The only tryptophan in the target, a single-strand binding family protein from Mycoplasma feriruminatoris, lay on a strand within the binding site, where hydrophobic side chains mixed with polar and charged ones.

The target sequence was MNSITLIGQIQGNARLIDTSKDKTINFYEFILKVPRENHIKGEQEYDYFVIKHMINVLQEKFNLYDKTTIVVQGTIESHLFDDNIRSAEYDVWVEKIIYLTTRKTTQ

The starting minibinder, 78 residues long, was GVEEEAREFLESLRALGLSDPSSISQAAYERFKNASIDELRRLIEVMDRYQKDPEYADLAEVVNNKLLMLLFNAQKRQ

The predicted pose of the binder on its target:
């Protein structure tokens, strides 16, 4: 079991990559842009995380818009390329998401 | 029934004092990993109501997200 917490800004609207057979669950993928600690000088550096999240279309309105600031709490998942431990992909699965800002026309 | 099982599960999480999403998610996985597609759909409906109850909202959100994953994957195996 692992746990990861990320705070950052969504880069690009989340992309629908799959839907459940009964069409009640949309599986989204997006990039979360997370600033690195900037110790003294130079331009802000960022880490980019692939985030995977499932939304029940009967219960939730889509809110994963570009430039939205969120907190993601979840688990990190890795996959090895060609069974080579030095060459791996990492994804983050959402367990809890907190929207710190929303892009609505009214407040 | 399914609603009573969901309520009892949420109460057990509160009694254990679980606040970490990964611990809550793992507990939901262990509890419901063998549930049928029909049971998972019903549990998700129940958890949607509990997400609107301030007393359970944070726990129900995490549990529901695991249930969605279980249901998505169960449908793929059909």
């Amino acid at each position: 079991m692992n746990s990861i917490t990320l705070i950052g800004q969504i880069q690009g609207n989340a992309r629908l990559i799959d839907t459940s057979k009964d069409k009640t669950i949309n599986f989204y993928e997006f990039i979360l842009k997370v600033p690195r600690e900037n110790h003294i000088k130079g331009e802000q550096e960022y880490d980019y995380f692939v985030i995977k999240h499932m939304i029940n279309v009967l219960q939730e309105k889509f809110n994963l818009y570009d430039k939205t600031t969120i907190v993601v709490q979840g688990t990190i998942e890795s996959h090895l390329f060609d069974d080579n431990i030095r060459s791996a992909e990492y994804d983050v699965w959402v367990e809890k998401i907190i929207y710190l800002t929303t892009r609505k026309t009214t407040q | 029934g399914v609603e009573e099982e969901a309520r009892e599960f949420l109460e057990s999480l509160r009694a254990l004092g679980l606040s970490d999403p990964s611990s809550i998610s793992q507990a939901a996985y262990e509890r419901f990993k063998n549930a049928s597609i029909d049971e998972l759909r019903r549990l998700i409906e129940v958890m949607d109501r509990y997400q609107k109850d301030p007393e359970y909202a944070d726990l129900a959100e995490v549990v529901n997200n695991k249930l969605l994953m279980l249901l998505f994957n169960a449908q793929k195996r059909q």

All structures and changes in binding described here were computed, and none was measured.

Binder helix 4 laid Leu68, Met69, Leu71 and Phe72 across the target's Ile25, Phe27, Met54 and Trp93. Helix 2 met the target's N-terminus and Glu95, while helix 3 reached its Asp22 and Gln59. Each variant was built on, and compared with, the best design so far, called the template.

In P21I+S25A+Q75D, the original proline had touched target Gln73 and Lys96, the serine had touched Glu95, and the glutamine had hydrogen-bonded to the target's Lys21–Asp22 loop. The swaps seemed to hurt predicted binding badly. Binder Asp75 sat near target Asp22, and binder Ser22 lost its hydrogen bonds to target Glu95. Repulsion between the aspartates was plausible, although no swap could be singled out.

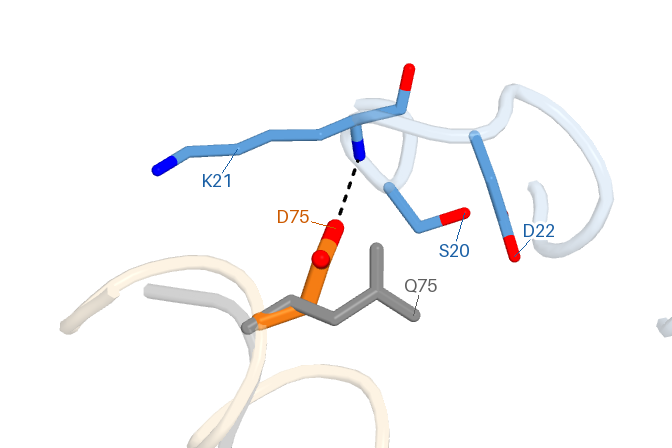
Q75D beside target Ser20, Lys21 and Asp22, with the old side chain gray, the new one orange and target residues blue. Throughout, dashed lines are the polar contacts of just the one model drawn; the text goes by what most predictions agree on, which may be fewer bonds.

E45K+L68A+L71R replaced a glutamate that grazed target Gln59 and two leucines resting on target Ile25, the first also on Met54 and Asn56. This binder was predicted to grip far worse, and no reliable pose emerged. Stripping hydrophobic surface from helix 4 may have been responsible.

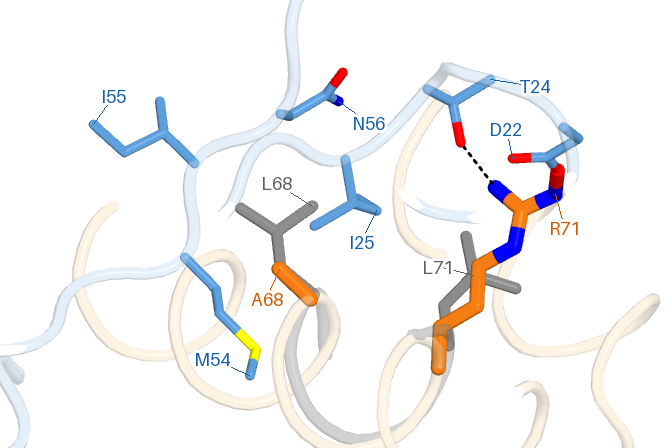
L68A and L71R near target Ile25, Met54, Ile55 and Asn56.

S22E+D48A+Q75E altered a serine hydrogen-bonded to target Asn2, Ser3 and Glu95, an aspartate against target Gln59, and the loop-binding glutamine. The prediction was sharply reduced binding. The binder could not be placed with confidence, perhaps because two new carboxylates would have faced acidic target residues.

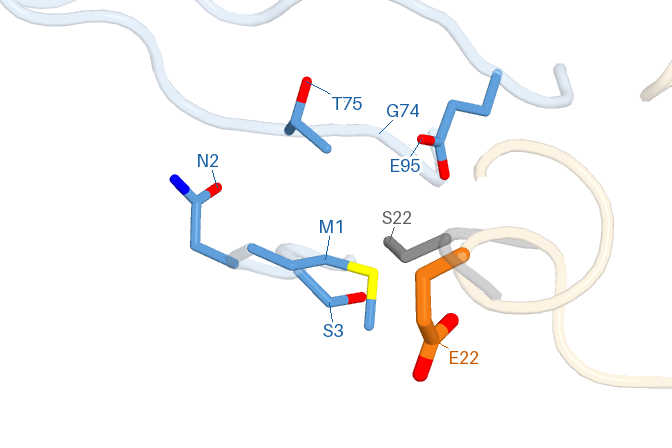
S22E among target Met1, Asn2, Ser3 and Glu95.

D48Y+N65S+F72R changed that aspartate again, an asparagine bonded to the backbone of target Glu95, and the phenylalanine nestled among target Asp18 to Ser20, Ile25, Phe27 and Met54. Modelled binding appeared to suffer greatly, and the pose was unresolved. A charge in the aromatic ring's largely nonpolar seat was one likely cause.

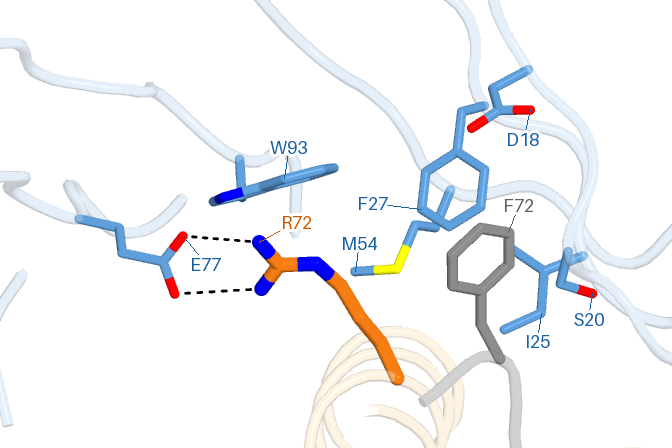
F72R with target Ile25, Phe27, Met54 and Trp93.

Q75L removed the amide through which the end of helix 4 bonded to the target's Lys21–Asp22 loop. The computed grip was about the same, and the template was kept. The pose differed, however, with the leucine against target Val71, so the tie said little about whether the original arrangement needed glutamine.

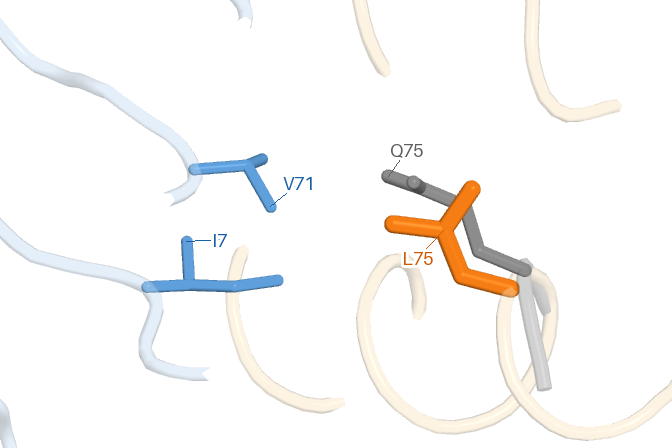
Q75L near target Ile7 and Val71, with the old binder laid onto the new pose.

D48E lengthened the helix 3 acid that leaned on target Gln59. The prediction was essentially unchanged binding, and the swap was not retained. The glutamate reached target Asn56 with a hydrogen bond, while binder Ile44 and Asn64 lost theirs to target Gln59, so gains and losses may have cancelled.

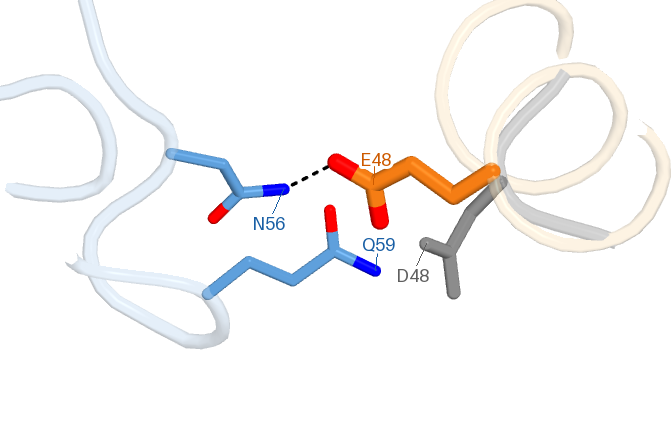
D48E beside target Asn56 and Gln59.

P21L replaced the helix 2 proline lying against target Gln73 and Lys96. It seemed to hurt predicted binding. Leucine kept both neighbours, but binder Ser22 lost its hydrogen bond to target Ser3, suggesting that the rigid proline helped position the serine.

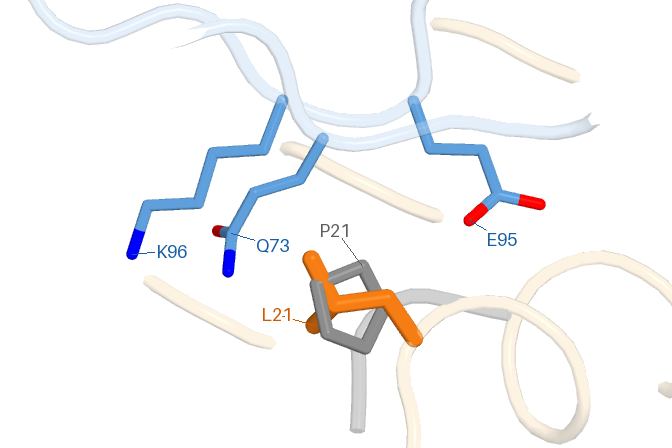
P21L with target Gln73, Glu95 and Lys96.

Q75E put a similarly sized acid in place of the amide bonded to the target's Lys21–Asp22 loop. With it, the binder was expected to grip worse. Hydrogen bonds to target Lys21 survived, but those to Asp22 gave way to a close and presumably repulsive pairing of negative charges.

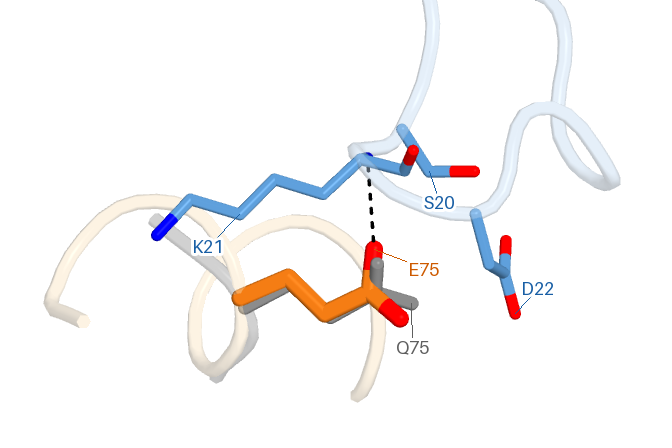
Q75E beside target Ser20, Lys21 and Asp22.

E45D shortened a helix 3 glutamate that only brushed target Gln59. It was computed to do little to binding, and the template stood. The aspartate's contact was just as marginal, which probably explained the indifference.

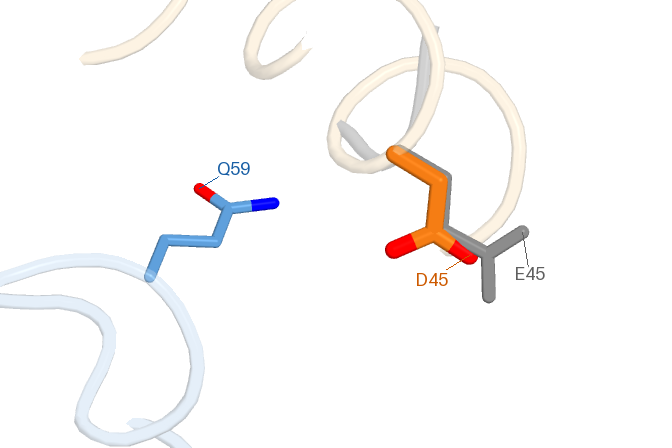
E45D near target Gln59.

Q75D, now alone, exchanged the loop-binding glutamine for the shorter acid. This appeared to weaken modelled binding. Like glutamate, aspartate stayed against target Lys21 and brought its charge close to Asp22, again implying repulsion. The loss was smaller than with P21I+S25A+Q75D, so the helix 2 swaps had probably added to that one.

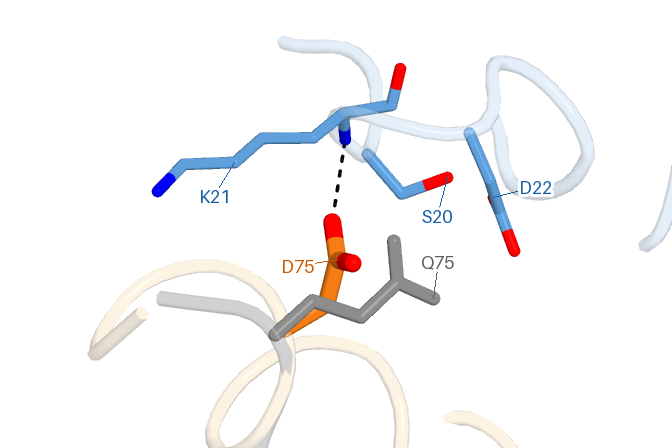
Q75D with target Ser20, Lys21 and Asp22.

I44V+N65E+L71I changed residues that had contacted target Gln59, the Glu95 backbone and Ile25, respectively. The predicted grip was far worse, with no trustworthy pose. Two swaps were conservative, so suspicion fell on the glutamate, which lacks asparagine's hydrogen-bond donor, but its effect was not isolated.

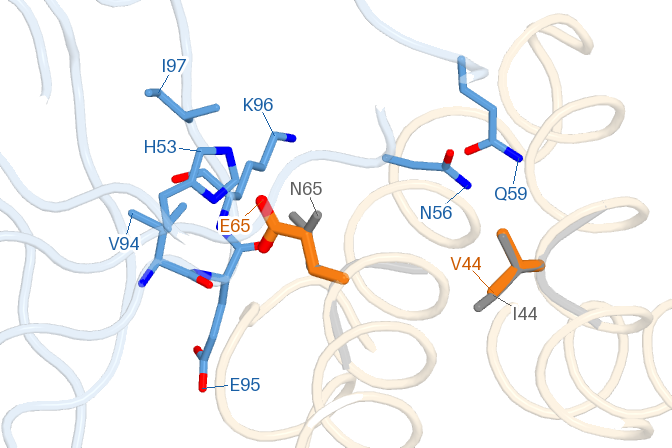
N65E and I44V near target Gln59, Val94 and Glu95, with the variant laid onto the template's pose.

R41H replaced the helix 3 arginine that formed a salt bridge with target Asp22. The prediction was enhanced binding, and this variant became the template. Histidine held the same aspartate by a hydrogen bond, binder Leu68 gained contact with target Ile55, and binder Pro21 lost touch with target Lys96. The shorter side chain may have let the helices settle differently, though the contacts did not clearly explain the gain.

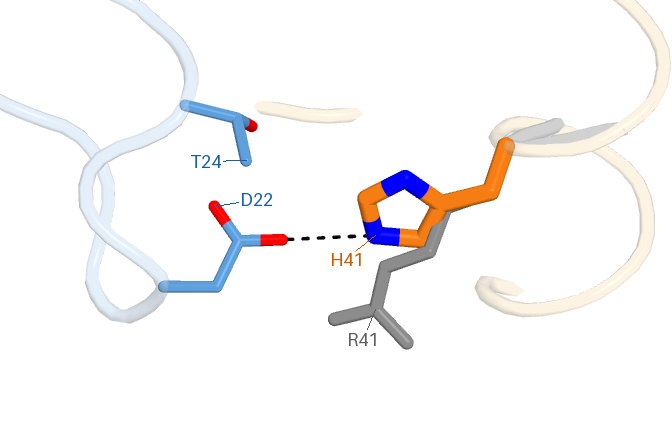
R41H beside target Asp22 and Thr24.

Q26L+D48H+V62Y altered a glutamine skimming target Met1, the aspartate on target Gln59 and a valine against target Glu95. Together they seemed to damage computed binding severely, leaving the binder's placement uncertain. Tyrosine may have been too large for the valine's space.

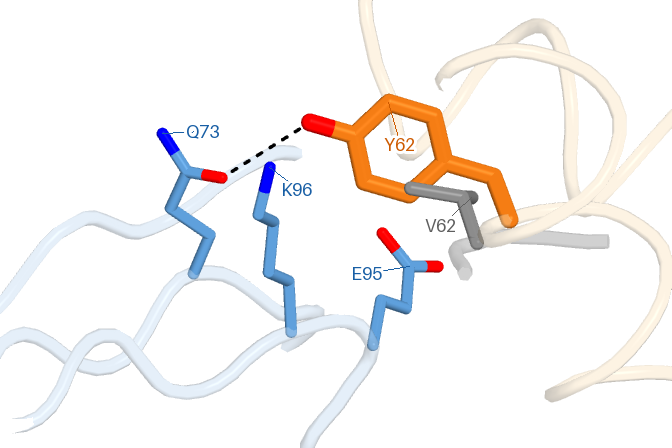
V62Y with target Gln73, Glu95 and Lys96.

S25K put a long cation where a small helix 2 serine had rested on target Glu95. This binder was predicted to hold the target far less well. No dependable pose was found, but crowding plausibly outweighed any attraction to the glutamate.

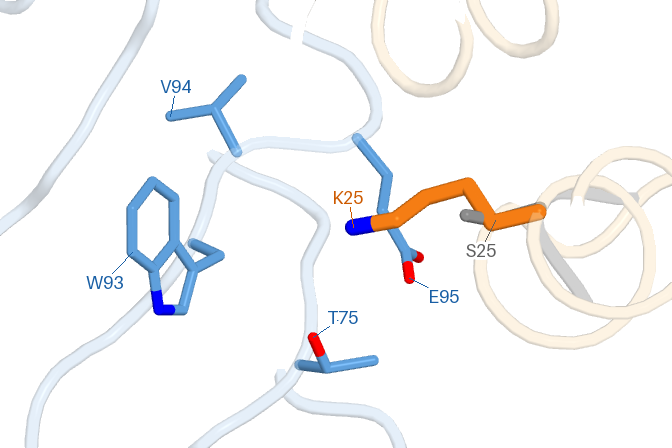
S25K near target Thr75, Trp93 and Glu95, with the variant laid onto the template's pose.

E61F replaced a helix 4 glutamate that lay along target Lys96 and hydrogen-bonded to the Ile97 backbone. The calculation indicated greatly reduced binding and gave no convincing pose. A phenyl ring could neither make that bond nor complement the lysine's charge, which probably mattered.

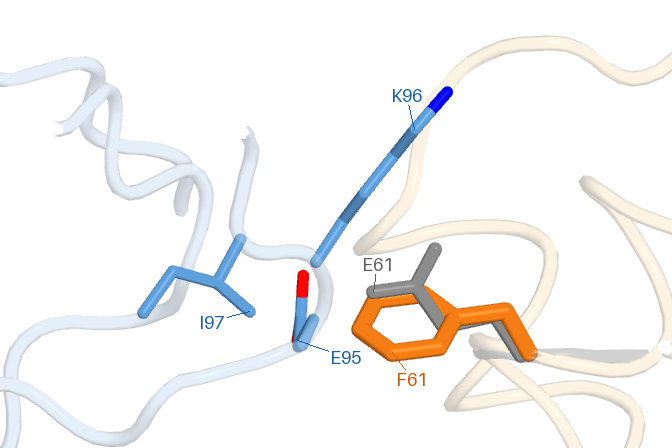
E61F near target Glu95, Lys96 and Ile97, with the variant laid onto the template's pose.

M69R exchanged the helix 4 methionine that touched target Trp93. It seemed to help predicted binding and joined R41H in the template. Arginine lay against target Trp93 and Met54 and formed a salt bridge with Glu77. Its long stem apparently preserved the packing while its charged tip reached a partner that methionine could not use.

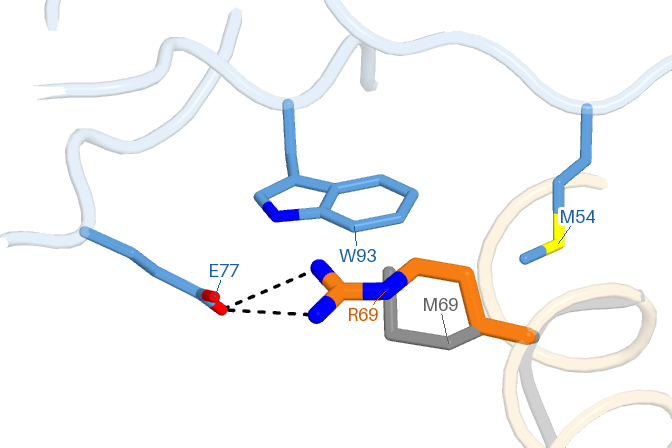
M69R among target Met54, Glu77 and Trp93.

S23E+D48A+Q51R changed a serine scarcely in contact with target Met1, the aspartate against target Gln59, and a glutamine grazing that same residue. With these swaps, the binder was modelled to grip better, and all three were kept. Binder Glu23 settled on target Met1, the alanine stayed against target Gln59, and binder Arg51 formed a salt bridge with target Glu60. Binder Ser22 and Ile44, however, lost hydrogen bonds to target Glu95 and Gln59, respectively. A more positive helix 3 may have suited the acidic partner, but the credit could not be divided.

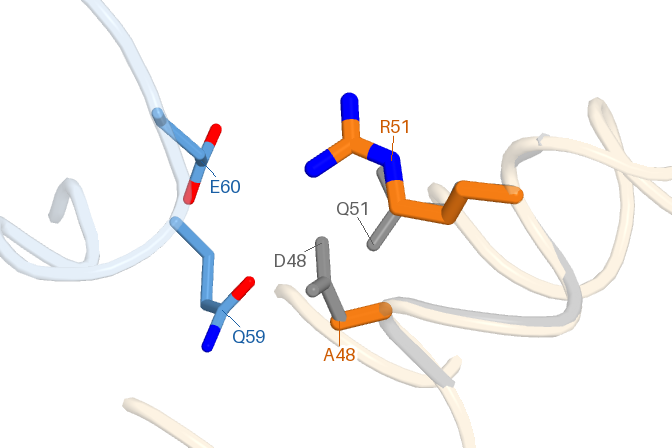
D48A and Q51R beside target Gln59 and Glu60.

The best design overall therefore carried S23E+R41H+D48A+Q51R+M69R. It had a confidently modelled interface and was predicted to bind far better than the starting design.

Its sequence was GVEEEAREFLESLRALGLSDPSEISQAAYERFKNASIDELHRLIEVMARYRKDPEYADLAEVVNNKLLRLLFNAQKRQ

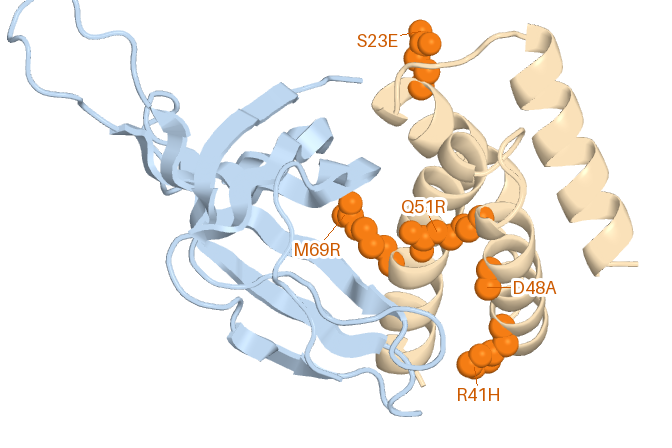
The whole final complex, with the target pale blue, the binder pale orange and side chains that differ from the start as orange spheres.

The predictions favored a binder whose helix 4 presented hydrophobic Leu68, Leu71 and Phe72 to the patch around target Ile25 and Met54, with binder Arg69 spanning target Trp93 and Glu77. Around this core they favored hydrogen-bonding side chains: binder Glu61 and Asn65 for the backbone of the target strand from Glu95 to Ile97, binder Ser22 for the target's N-terminus, and binder His41 and Gln75 for target Asp22. Compact residues suited binder positions 21, 25 and 62. On helix 3, position 45 accepted either acid and position 48 tolerated glutamate or, alongside other swaps, alanine, while Arg51 supplied a cation for target Glu60.

The clearest things to avoid, each predicted from a single swap, were an acid at binder position 75, leucine at 21, lysine at 25 and phenylalanine at 61. The predictions also argued against shrinking or charging the leucine and phenylalanine core and against disturbing binder Ser22, Val62 or Asn65, although that evidence came only from combined swaps.